# Mutations at the interface of a minibinder with aspartate 1-decarboxylase

The target is bacterial aspartate 1-decarboxylase, the enzyme that converts aspartate to β-alanine. The site is a surface of short strands and adjoining loops, combining nonpolar patches, charged side chains and exposed backbone.

Target sequence: MFRTMLNSKIHRATVTQADLHYVGSVTIDADLMAAADLLPGEQVTIVDINNGARLETYAISGPAGSGIIGINGAAARLVHPGDLVIIISYGIMDDAEARRHVPKVLFVDAENRIVGQGGDPAAALPGDPSSLRGDVLDPAGARGLGGGA

Starting design, an 87-residue helical minibinder: RELLLRLFENFQRAYGAYRELRDDPEAKERLARRSYEERGLPFQGERALEALEALDRIAYRFMRALARELPDDPRVQRAAREYRPRR

This is the structural model for those sequences.
């Protein structure tokens, strides 16, 4: 039996460019690709935190250490430079691999520098009060998410 | 190589406009609003302006990294020398 599992996630990366007229893809700093175990040509899912847009495309390498996250092609109509995104890759693995698989979760700062890395998809960046574990609700966020409807 | 030159051209277009408007908040807002409208996206006011300003800190790293990838391009090399980070 094969399972589709989270392979890696780049959490809250800043979109640095949007190019409607280039080939549909996402350009990602090669250092981020290496840390997130992304190969050139690999499919990724991108979720825009600022507006909720969700798209699928493939990754291409940008200059290492540049901080680039470039949204290319028709997808550039869905995002604006400066938006925060989550870049997600999935892997297909057999049942035994899936049970021992540890995904690569990258945390980046506003300049797309790696500031943390882990294998827990629910993890938040330690010591950052604006970053919560995914399994713990922020009391302010819970009120804003309809706790008092 | 073709990707690298395209990235450079996109940066020059975006950064040139931003650089000229750094000290003019009303003009910066007009540019930002127009950029959102051209994409058909809602303009989110102060949040959109803050996001665009944050990109200036990334731009320095981007230009230096791009210049390492294109060591023989005189336009890229000149741009990397002339760009100054904020602060």
């Amino acid at each position: 039996m094969f399972r589709t599992m989270l392979n890696s996630k780049i959490h809250r990366a800043t979109v640095t460019q949007a190019d409607l007229h280039y080939v549909g893809s996402v350009t990602i700093d090669a250092d981020l690709m290496a840390a997130a175990d992304l190969l050139p040509g690999e499919q990724v899912t991108i979720v825009d935190i600022n507006n909720g847009a969700r798209l699928e495309t493939y990754a291409i390498s940008g200059p290492a250490g540049s901080g680039i996250i470039g949204i290319n092609g028709a997808a550039a109509r869905l995002v604006h430079p400066g938006d925060l995104v989550i870049i997600i890759s999935y892997g297909i693995m057999d049942d035994a691999e899936a049970r021992r698989h540890v995904p690569k979760v990258l945390f980046v700062d506003a300049e797309n520098r790696i500031v943390g890395q882990g294998g827990d998809p629910a993890a938040a960046l330690p010591g950052d009060p604006s970053s919560l574990r995914g399994d713990v609700l922020d009391p302010a966020g819970a009120r804003g998410l309809g706790g008092g409807a | 190589r073709e990707l690298l030159l395209r990235l450079f051209e996109n940066f020059q277009r975006a950064y040139g406009a931003y650089r000229e408007l750094r000290d003019d908040p009303e003009a910066k807002e007009r540019l930002a609003r127009r950029s959102y409208e051209e994409r058909g996206l809602p303009f989110q006011g102060e949040r959109a302006l803050e996001a665009l300003e944050a990109l200036d800190r990334i731009a320095y790293r981007f230009m230096r990294a791009l210049a390492r990838e294109l060591p023989d391009d005189p336009r890229v090399q000149r741009a990397a020398r002339e760009y100054r980070p904020r602060r």

All structures and changes in binding described here come from computation, not measurement. Each round mutates the incumbent, the best design so far, and is compared with it. Residues with spelled-out names belong to the binder, and three-letter names denote target residues unless labelled "binder".

## Contacts from all three helices

Round 1 changes arginine 39 to tryptophan and isoleucine 58 to threonine. The arginine, in helix 2, rests on His80, while the isoleucine, in helix 3, lies against Thr14, Thr16, Gly67 and Glu111. Predicted binding is severely impaired, and the starting design stays. No reliable binding pose emerges. Losing either the charge or the hydrophobic contact could be responsible, and the pairing cannot separate them.

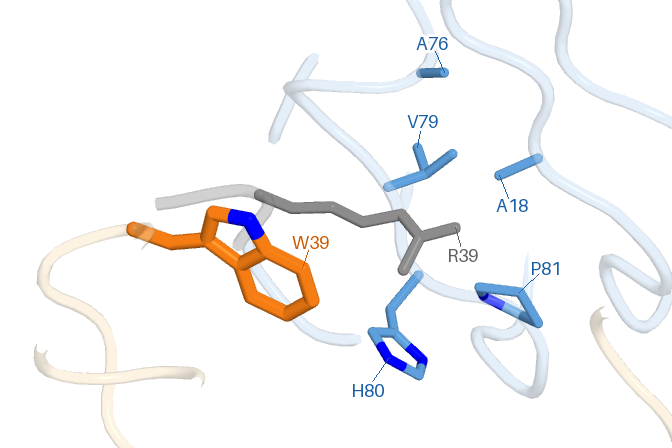
Arginine 39 to tryptophan, overlaid on the earlier pose near Ala18, His80 and Pro81, with the old side chain gray, the new one orange and target residues blue. Dashes in these pictures mark polar contacts in a single prediction; the text follows the consensus of the predictions, so the two can differ.

Round 2 changes asparagine 10 to serine and alanine 54 to arginine. The asparagine, in helix 1, touches Asp19, and the alanine, in helix 3, has no stable partner. The pair is predicted to be favorable for binding, and both mutations enter the incumbent. Serine 10 hydrogen-bonds to Asp19 and contacts Gln17. Arginine 54 lies along Thr14 and Leu84 and hydrogen-bonds to the Gly82 backbone. Arginine 13 also replaces arginine 6 in the salt bridge to Asp19. A better fit of helix 1 and the longer reach of position 54 may both contribute.

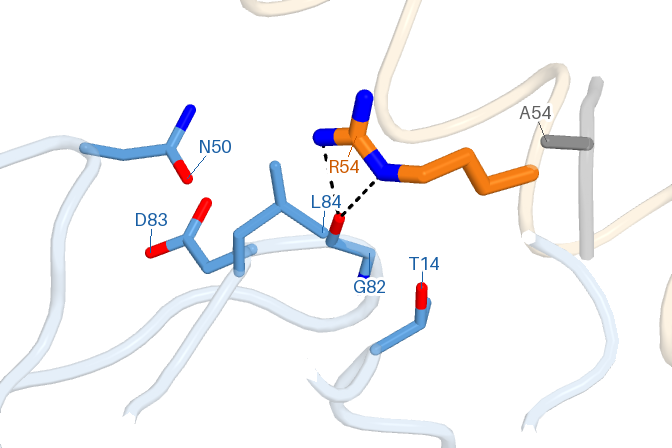
Alanine 54 to arginine, with Thr14, Gly82 and Leu84.

Round 3 changes phenylalanine 62 to alanine, at a helix 3 position that sits against Ser66 and Ile68. The prediction is a probable loss in affinity, so phenylalanine stays. Alanine still touches Ile68 but loses Ser66, and phenylalanine 11 loses Thr16. A methyl group is probably too small to fill this space.

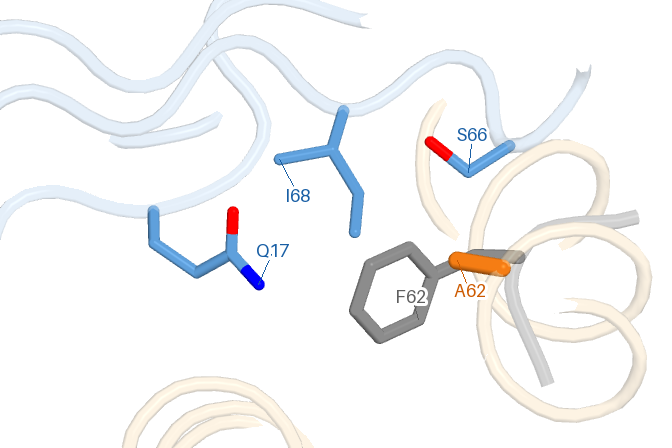
Phenylalanine 62 to alanine, with Gln17, Ser66 and Ile68.

## The His80 region and the polar margins

Round 4 changes arginine 39 to alanine and arginine 47 to valine. In the incumbent, arginine 39 hydrogen-bonds to the Ala18 backbone and lies against His80 and Pro81, whereas arginine 47, in helix 3, only grazes Asn50. Computed affinity decreases sharply, and neither mutation is kept. Alanine 39 contacts Asn51 in place of the former partners, and valine 47 remains marginal. The contacts point toward position 39, although this round does not isolate it.

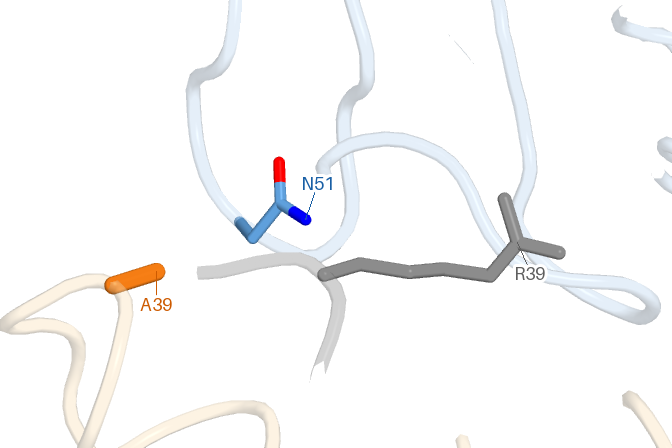
Arginine 39 to alanine near Asn51, with the old binder overlaid on the new pose.

Round 5 changes serine 10 to aspartate and arginine 61 to phenylalanine. The serine contacts Gln17 and hydrogen-bonds to Asp19. The arginine, in helix 3, forms a salt bridge with Asp29, hydrogen-bonds to the backbones of Gly65 and Glu111, and touches Ser66 and the like-charged Arg113. The modelled binder becomes far less sticky toward the target, and the pair is dropped. Its position on the target is now uncertain. Aspartate would be expected to repel Asp19, and phenylalanine cannot make the arginine's polar bonds, so either may be at fault.

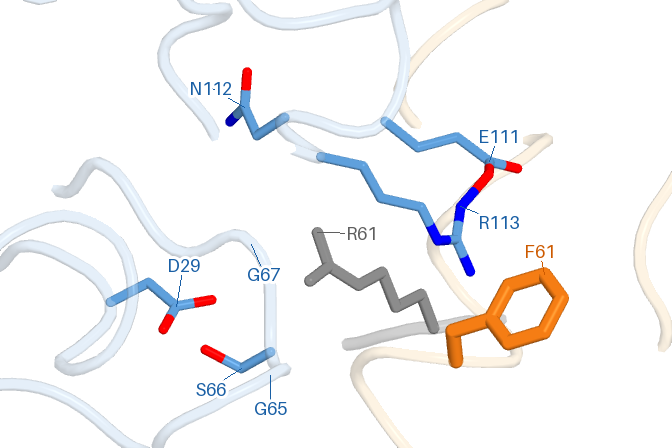
Arginine 61 to phenylalanine, overlaid on the earlier pose near Asp29, Gly65, Glu111 and Arg113.

Round 6 changes glutamate 9 to arginine and arginine 68 to leucine. The glutamate, in helix 1, has no lasting target contact, and the arginine, in helix 3, only brushes Ala64. Predicted binding is strongly impaired, and the incumbent stands. The variant has no dependable pose, a result that the sparse contacts of these positions do not explain.

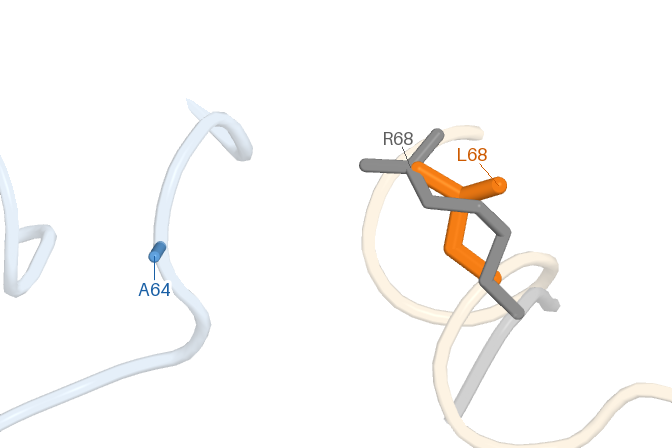
Arginine 68 to leucine, overlaid on the earlier pose near Ala64.

Round 7 changes arginine 39 to tyrosine, testing on its own the residue that engages Ala18, His80 and Pro81. The mutation is computed to be highly unfavorable for binding and is discarded. No credible pose is found. A rigid, uncharged ring probably cannot reproduce the way arginine lies along His80 while donating a hydrogen bond to the target backbone.

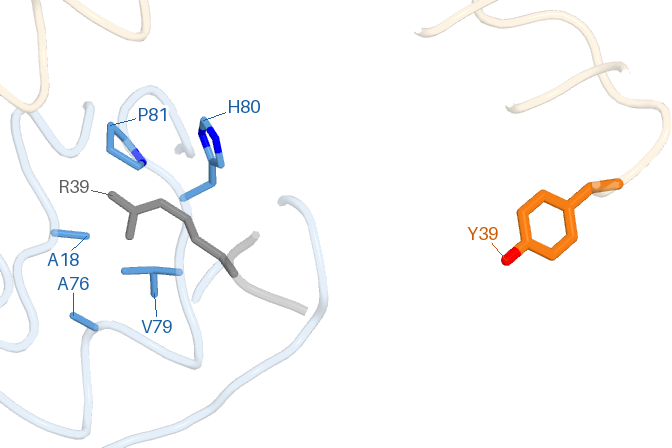
Arginine 39 to tyrosine, overlaid on the earlier pose near Ala18, His80 and Pro81.

Round 8 changes arginine 13 to asparagine and arginine 57 to histidine. Arginine 13, in helix 1, pairs with Asp19 and hydrogen-bonds to Tyr22, and arginine 57, in helix 3, touches Ala110. The modelled result is probably a loss in affinity, and both arginines stay. Asparagine 13 has no stable partner, histidine 57 contacts Glu111, and several other helix 1 contacts disappear. The missing salt bridge is a plausible cause, though the histidine may share responsibility.

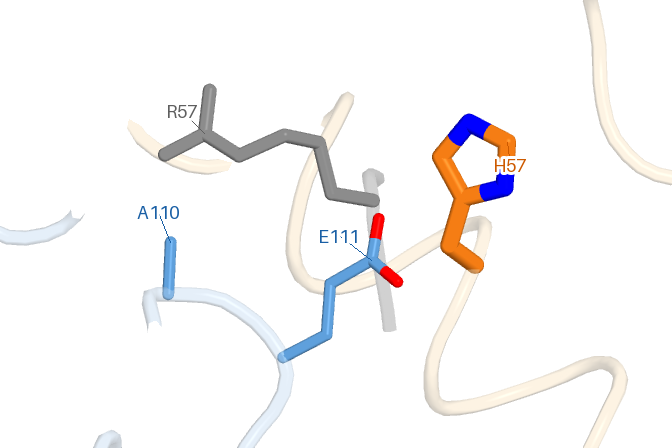
Arginine 57 to histidine, with Ala110 and Glu111.

Round 9 changes serine 10 to asparagine, its starting identity, and arginine 39 to lysine. The serine engages Gln17 and Asp19, and the arginine Ala18, His80 and Pro81. Relative to the incumbent, predicted affinity decreases, so the pair is set aside. Asparagine keeps both of the serine's partners, but arginine 13 loses its salt bridge. Lysine retains only His80, which suggests that positive charge alone does not replace the branched hydrogen-bonding tip of arginine.

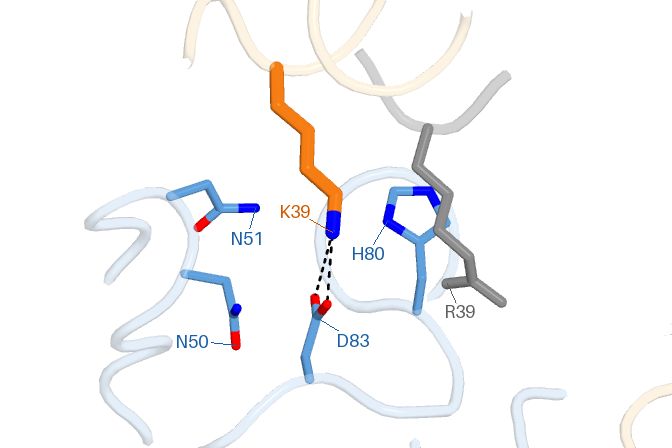
Arginine 39 to lysine near Asn50, His80 and Asp83, with the old binder overlaid on the new pose.

Round 10 changes arginine 39 to lysine and arginine 57 to tyrosine, altering the residue beside Ala18, His80 and Pro81 together with the one on Ala110. The binder is predicted to be much less sticky, and neither mutation is carried forward. No well-defined complex results. Both lysine variants therefore fall behind, but each carries a second mutation, so the cost of lysine itself is unresolved.

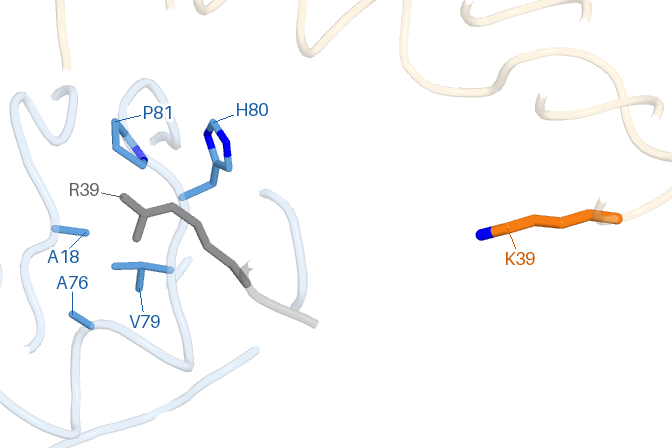
Arginine 39 to lysine, overlaid on the earlier pose near Ala18, His80 and Pro81.

Round 11 changes arginine 39 to methionine, with no other mutation, at the same contact with Ala18, His80 and Pro81. Computed binding is greatly impaired, and arginine is retained. Methionine still lies against His80 but loses Pro81 and the hydrogen bond to Ala18. Length and flexibility appear insufficient without arginine's hydrogen-bond donors, consistent with the other replacements here.

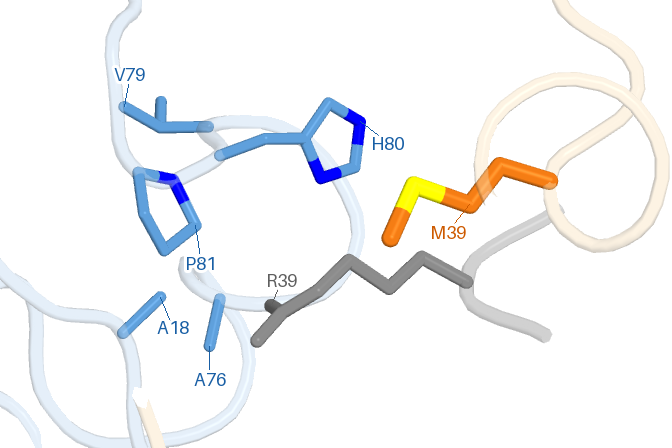
Arginine 39 to methionine, with Ala18, His80 and Pro81.

## Helix 3 along Thr16 and Gly82

Round 12 changes phenylalanine 62 to isoleucine, at the contact with Ser66 and Ile68. The mutation is predicted to be favorable for binding and joins the incumbent. Isoleucine keeps Ile68 and adds Thr16. Nearby, leucine 66 reaches Ile68, and isoleucine 58 exchanges Thr14 for Gly67 and Asn112. Taken with the alanine result, this suggests that the space needs hydrophobic bulk but accepts a branched aliphatic shape more readily than a ring.

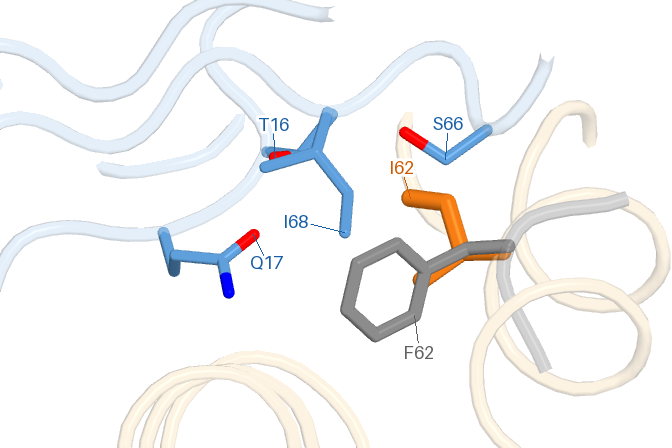
Phenylalanine 62 to isoleucine, with Thr16, Ser66 and Ile68.

Round 13 changes isoleucine 58 to aspartate. The isoleucine sits among Thr16, Gly67, Glu111 and Asn112. The prediction indicates a large loss in affinity, and the mutation is rejected. The variant cannot be placed reliably on the target. Aspartate probably sacrifices hydrophobic contact while burying a negative charge near Glu111. The threonine of round 1 is also polar, although it was not tested alone.

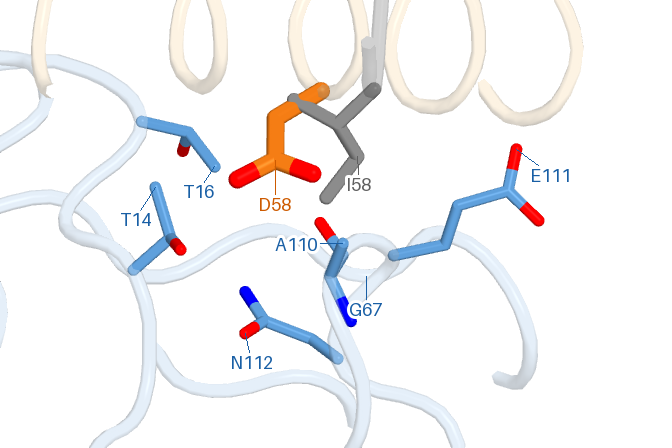
Isoleucine 58 to aspartate, overlaid on the earlier pose near Thr16, Gly67, Glu111 and Asn112.

Round 14 changes alanine 51 to glycine, where helix 3 rests on Gly82. Modelled affinity increases, and this variant becomes the incumbent. Glycine itself hardly meets Gly82, and the new contacts lie elsewhere. Tyrosine 36 hydrogen-bonds to Asp83, arginine 39 hydrogen-bonds to the Ala76 backbone, and phenylalanine 11 touches Gln17, although a few contacts at positions 39 and 58 lapse. Glycine usually destabilizes a helix, but removing the methyl group here may let the binder settle more favorably.

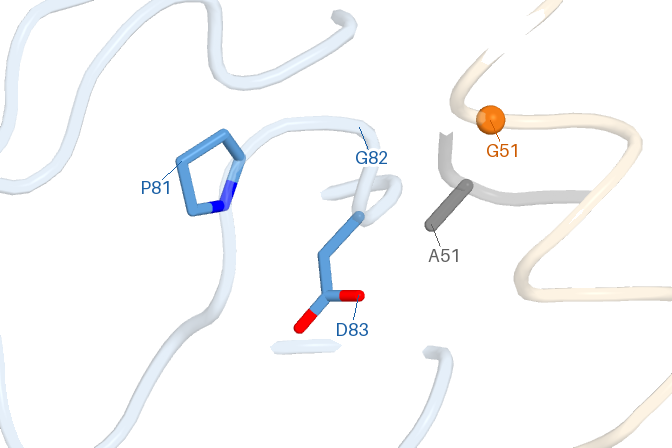
Alanine 51 to glycine, with Pro81, Gly82 and Asp83.

## Helices 1 and 3 around Thr16, Pro63 and Ile68

Round 15 changes leucine 7 to glycine and isoleucine 62 to valine. The leucine, in helix 1, covers Thr27, Pro63 and Ile68 and makes a backbone hydrogen bond to Gln17. The isoleucine touches Thr16 and Ile68 and bonds to Ser66, backbone to backbone. The modelled binder is far less sticky, and both mutations are dropped. Valine keeps Thr16 and Ile68 but loses the Ser66 bond. Glycine only skims Gln17, and the bonds from serine 10 and arginine 13 to Asp19 disappear. The emptied leucine site is the likelier cause, though it is not isolated.

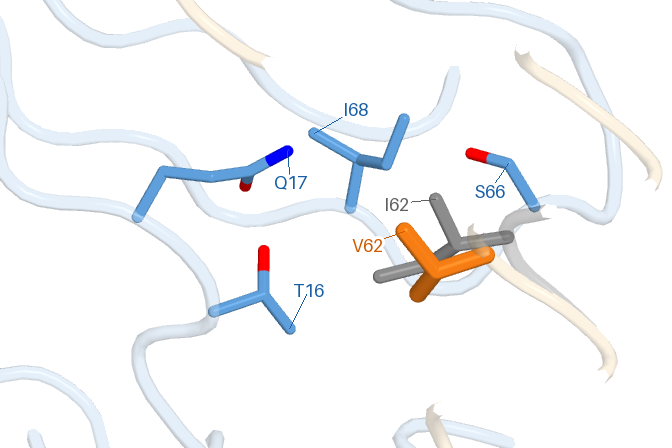
Isoleucine 62 to valine, with Thr16, Ser66 and Ile68.

Round 16 changes leucine 55 to proline. This helix 3 residue lies against Thr16, Pro81 and Gly82. Predicted binding is severely impaired, so leucine remains. Proline loses those partners and makes only slight contact with Thr14, while the contacts of helix 1 rearrange. Lacking a backbone amide hydrogen, proline probably distorts the helix as well as removing a hydrophobic contact.

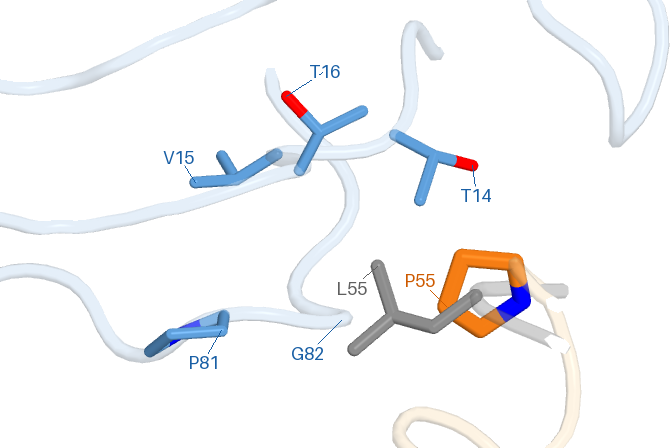
Leucine 55 to proline, with Thr14, Thr16, Pro81 and Gly82.

Round 17 changes leucine 66 to asparagine, at a helix 3 position that now only brushes Pro63. The mutation is computed to be unfavorable for binding and is not kept. Asparagine makes no persistent target contact. So small a change in contacts explains little, though leucine may support the helix or the neighboring hydrophobic cluster.

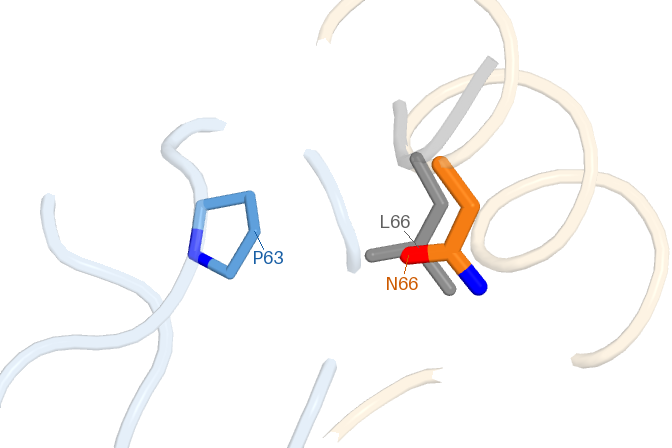
Leucine 66 to asparagine, with Pro63.

Round 18 changes leucine 7 to phenylalanine, at the contact with Gln17, Thr27, Pro63 and Ile68. The modelled outcome is probably a large loss in affinity, and the incumbent is unchanged. Phenylalanine touches Gln17 and Ile68 but gives up Thr27, Pro63 and the backbone hydrogen bond. Serine 10 also loses Gln17, and phenylalanine 11 loses Thr16. Alongside the glycine variant, this suggests a space matched to leucine's size and shape.

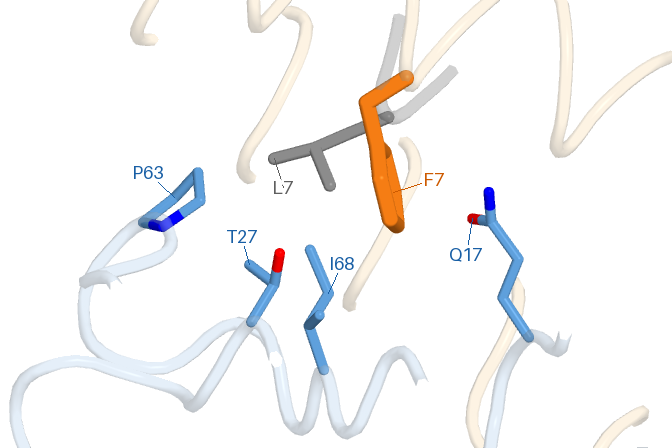
Leucine 7 to phenylalanine, with Gln17, Thr27, Pro63 and Ile68.

Round 19 changes alanine 65 to leucine, where helix 3 meets Ser66. Predicted affinity decreases sharply relative to the incumbent, and alanine stays. Leucine touches Pro63 and Gly65 as well as Ser66, and arginine 61 gains a salt bridge with Glu111. However, leucine 7 loses Thr27, alanine 14 loses Gln17, and isoleucine 58 loses Ala110. The extra bulk probably shifts the binder, buying local contact at the expense of the wider fit.

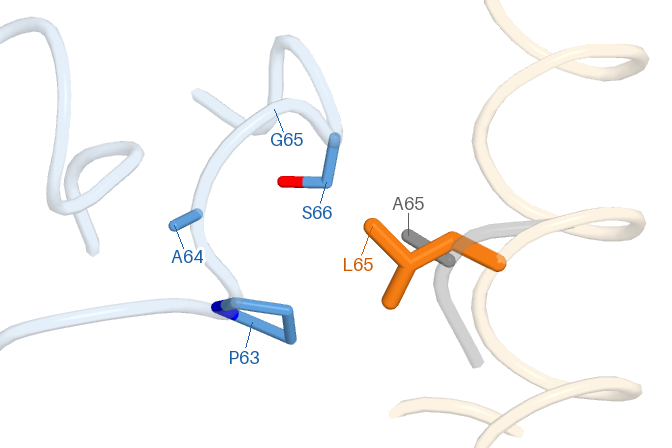
Alanine 65 to leucine, with Pro63, Gly65 and Ser66.

## The interface as a whole

The best design is the round 14 variant, which carries asparagine 10 to serine, alanine 51 to glycine, alanine 54 to arginine and phenylalanine 62 to isoleucine. It is predicted to bind far better than the starting design, and its interface is modelled with confidence.

Final design: RELLLRLFESFQRAYGAYRELRDDPEAKERLARRSYEERGLPFQGERALEGLERLDRIAYRIMRALARELPDDPRVQRAAREYRPRR

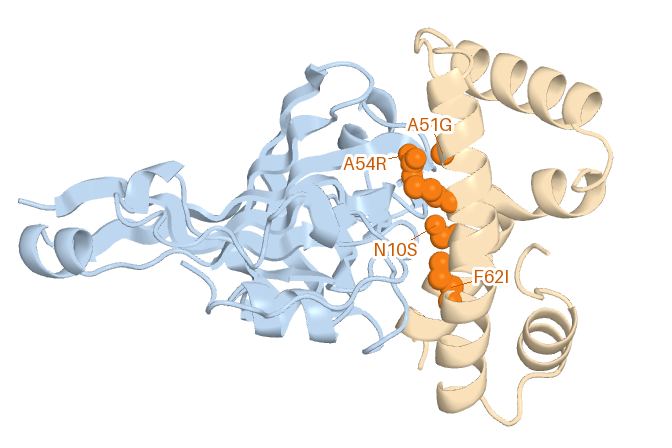
The whole final complex, with the target pale blue, the binder pale orange and side chains that differ from the start as orange spheres.

The predictions favor an aliphatic center over Thr16 and Ile68, built from leucine 7, leucine 55, isoleucine 58 and isoleucine 62. Shape appears to matter as much as hydrophobicity, since leucine and isoleucine outperform phenylalanine at positions 7 and 62, respectively. Small residues are favored where helix 3 passes close to the target, with glycine 51 near Gly82 and alanine 65 against Ser66.

Around this center, the predictions favor hydrogen-bond donors. The clearest case is arginine 39, which lies on His80 and bonds to the backbones of Ala18, Ala76 and Val79, and which no tested replacement matches. Paired mutations give less direct support to serine 10 and arginine 13 at Asp19, arginine 54 at Thr14 and Gly82, and arginine 61 at the Gly65 and Glu111 backbones.

The predictions argue against replacing arginine 39, placing acidic residues near Glu111 or possibly Asp19, introducing proline at position 55, shrinking position 62 to alanine, and enlarging positions 7 or 65. They also favor caution at lightly contacting positions such as leucine 66, which can affect modelled binding more than their contacts suggest.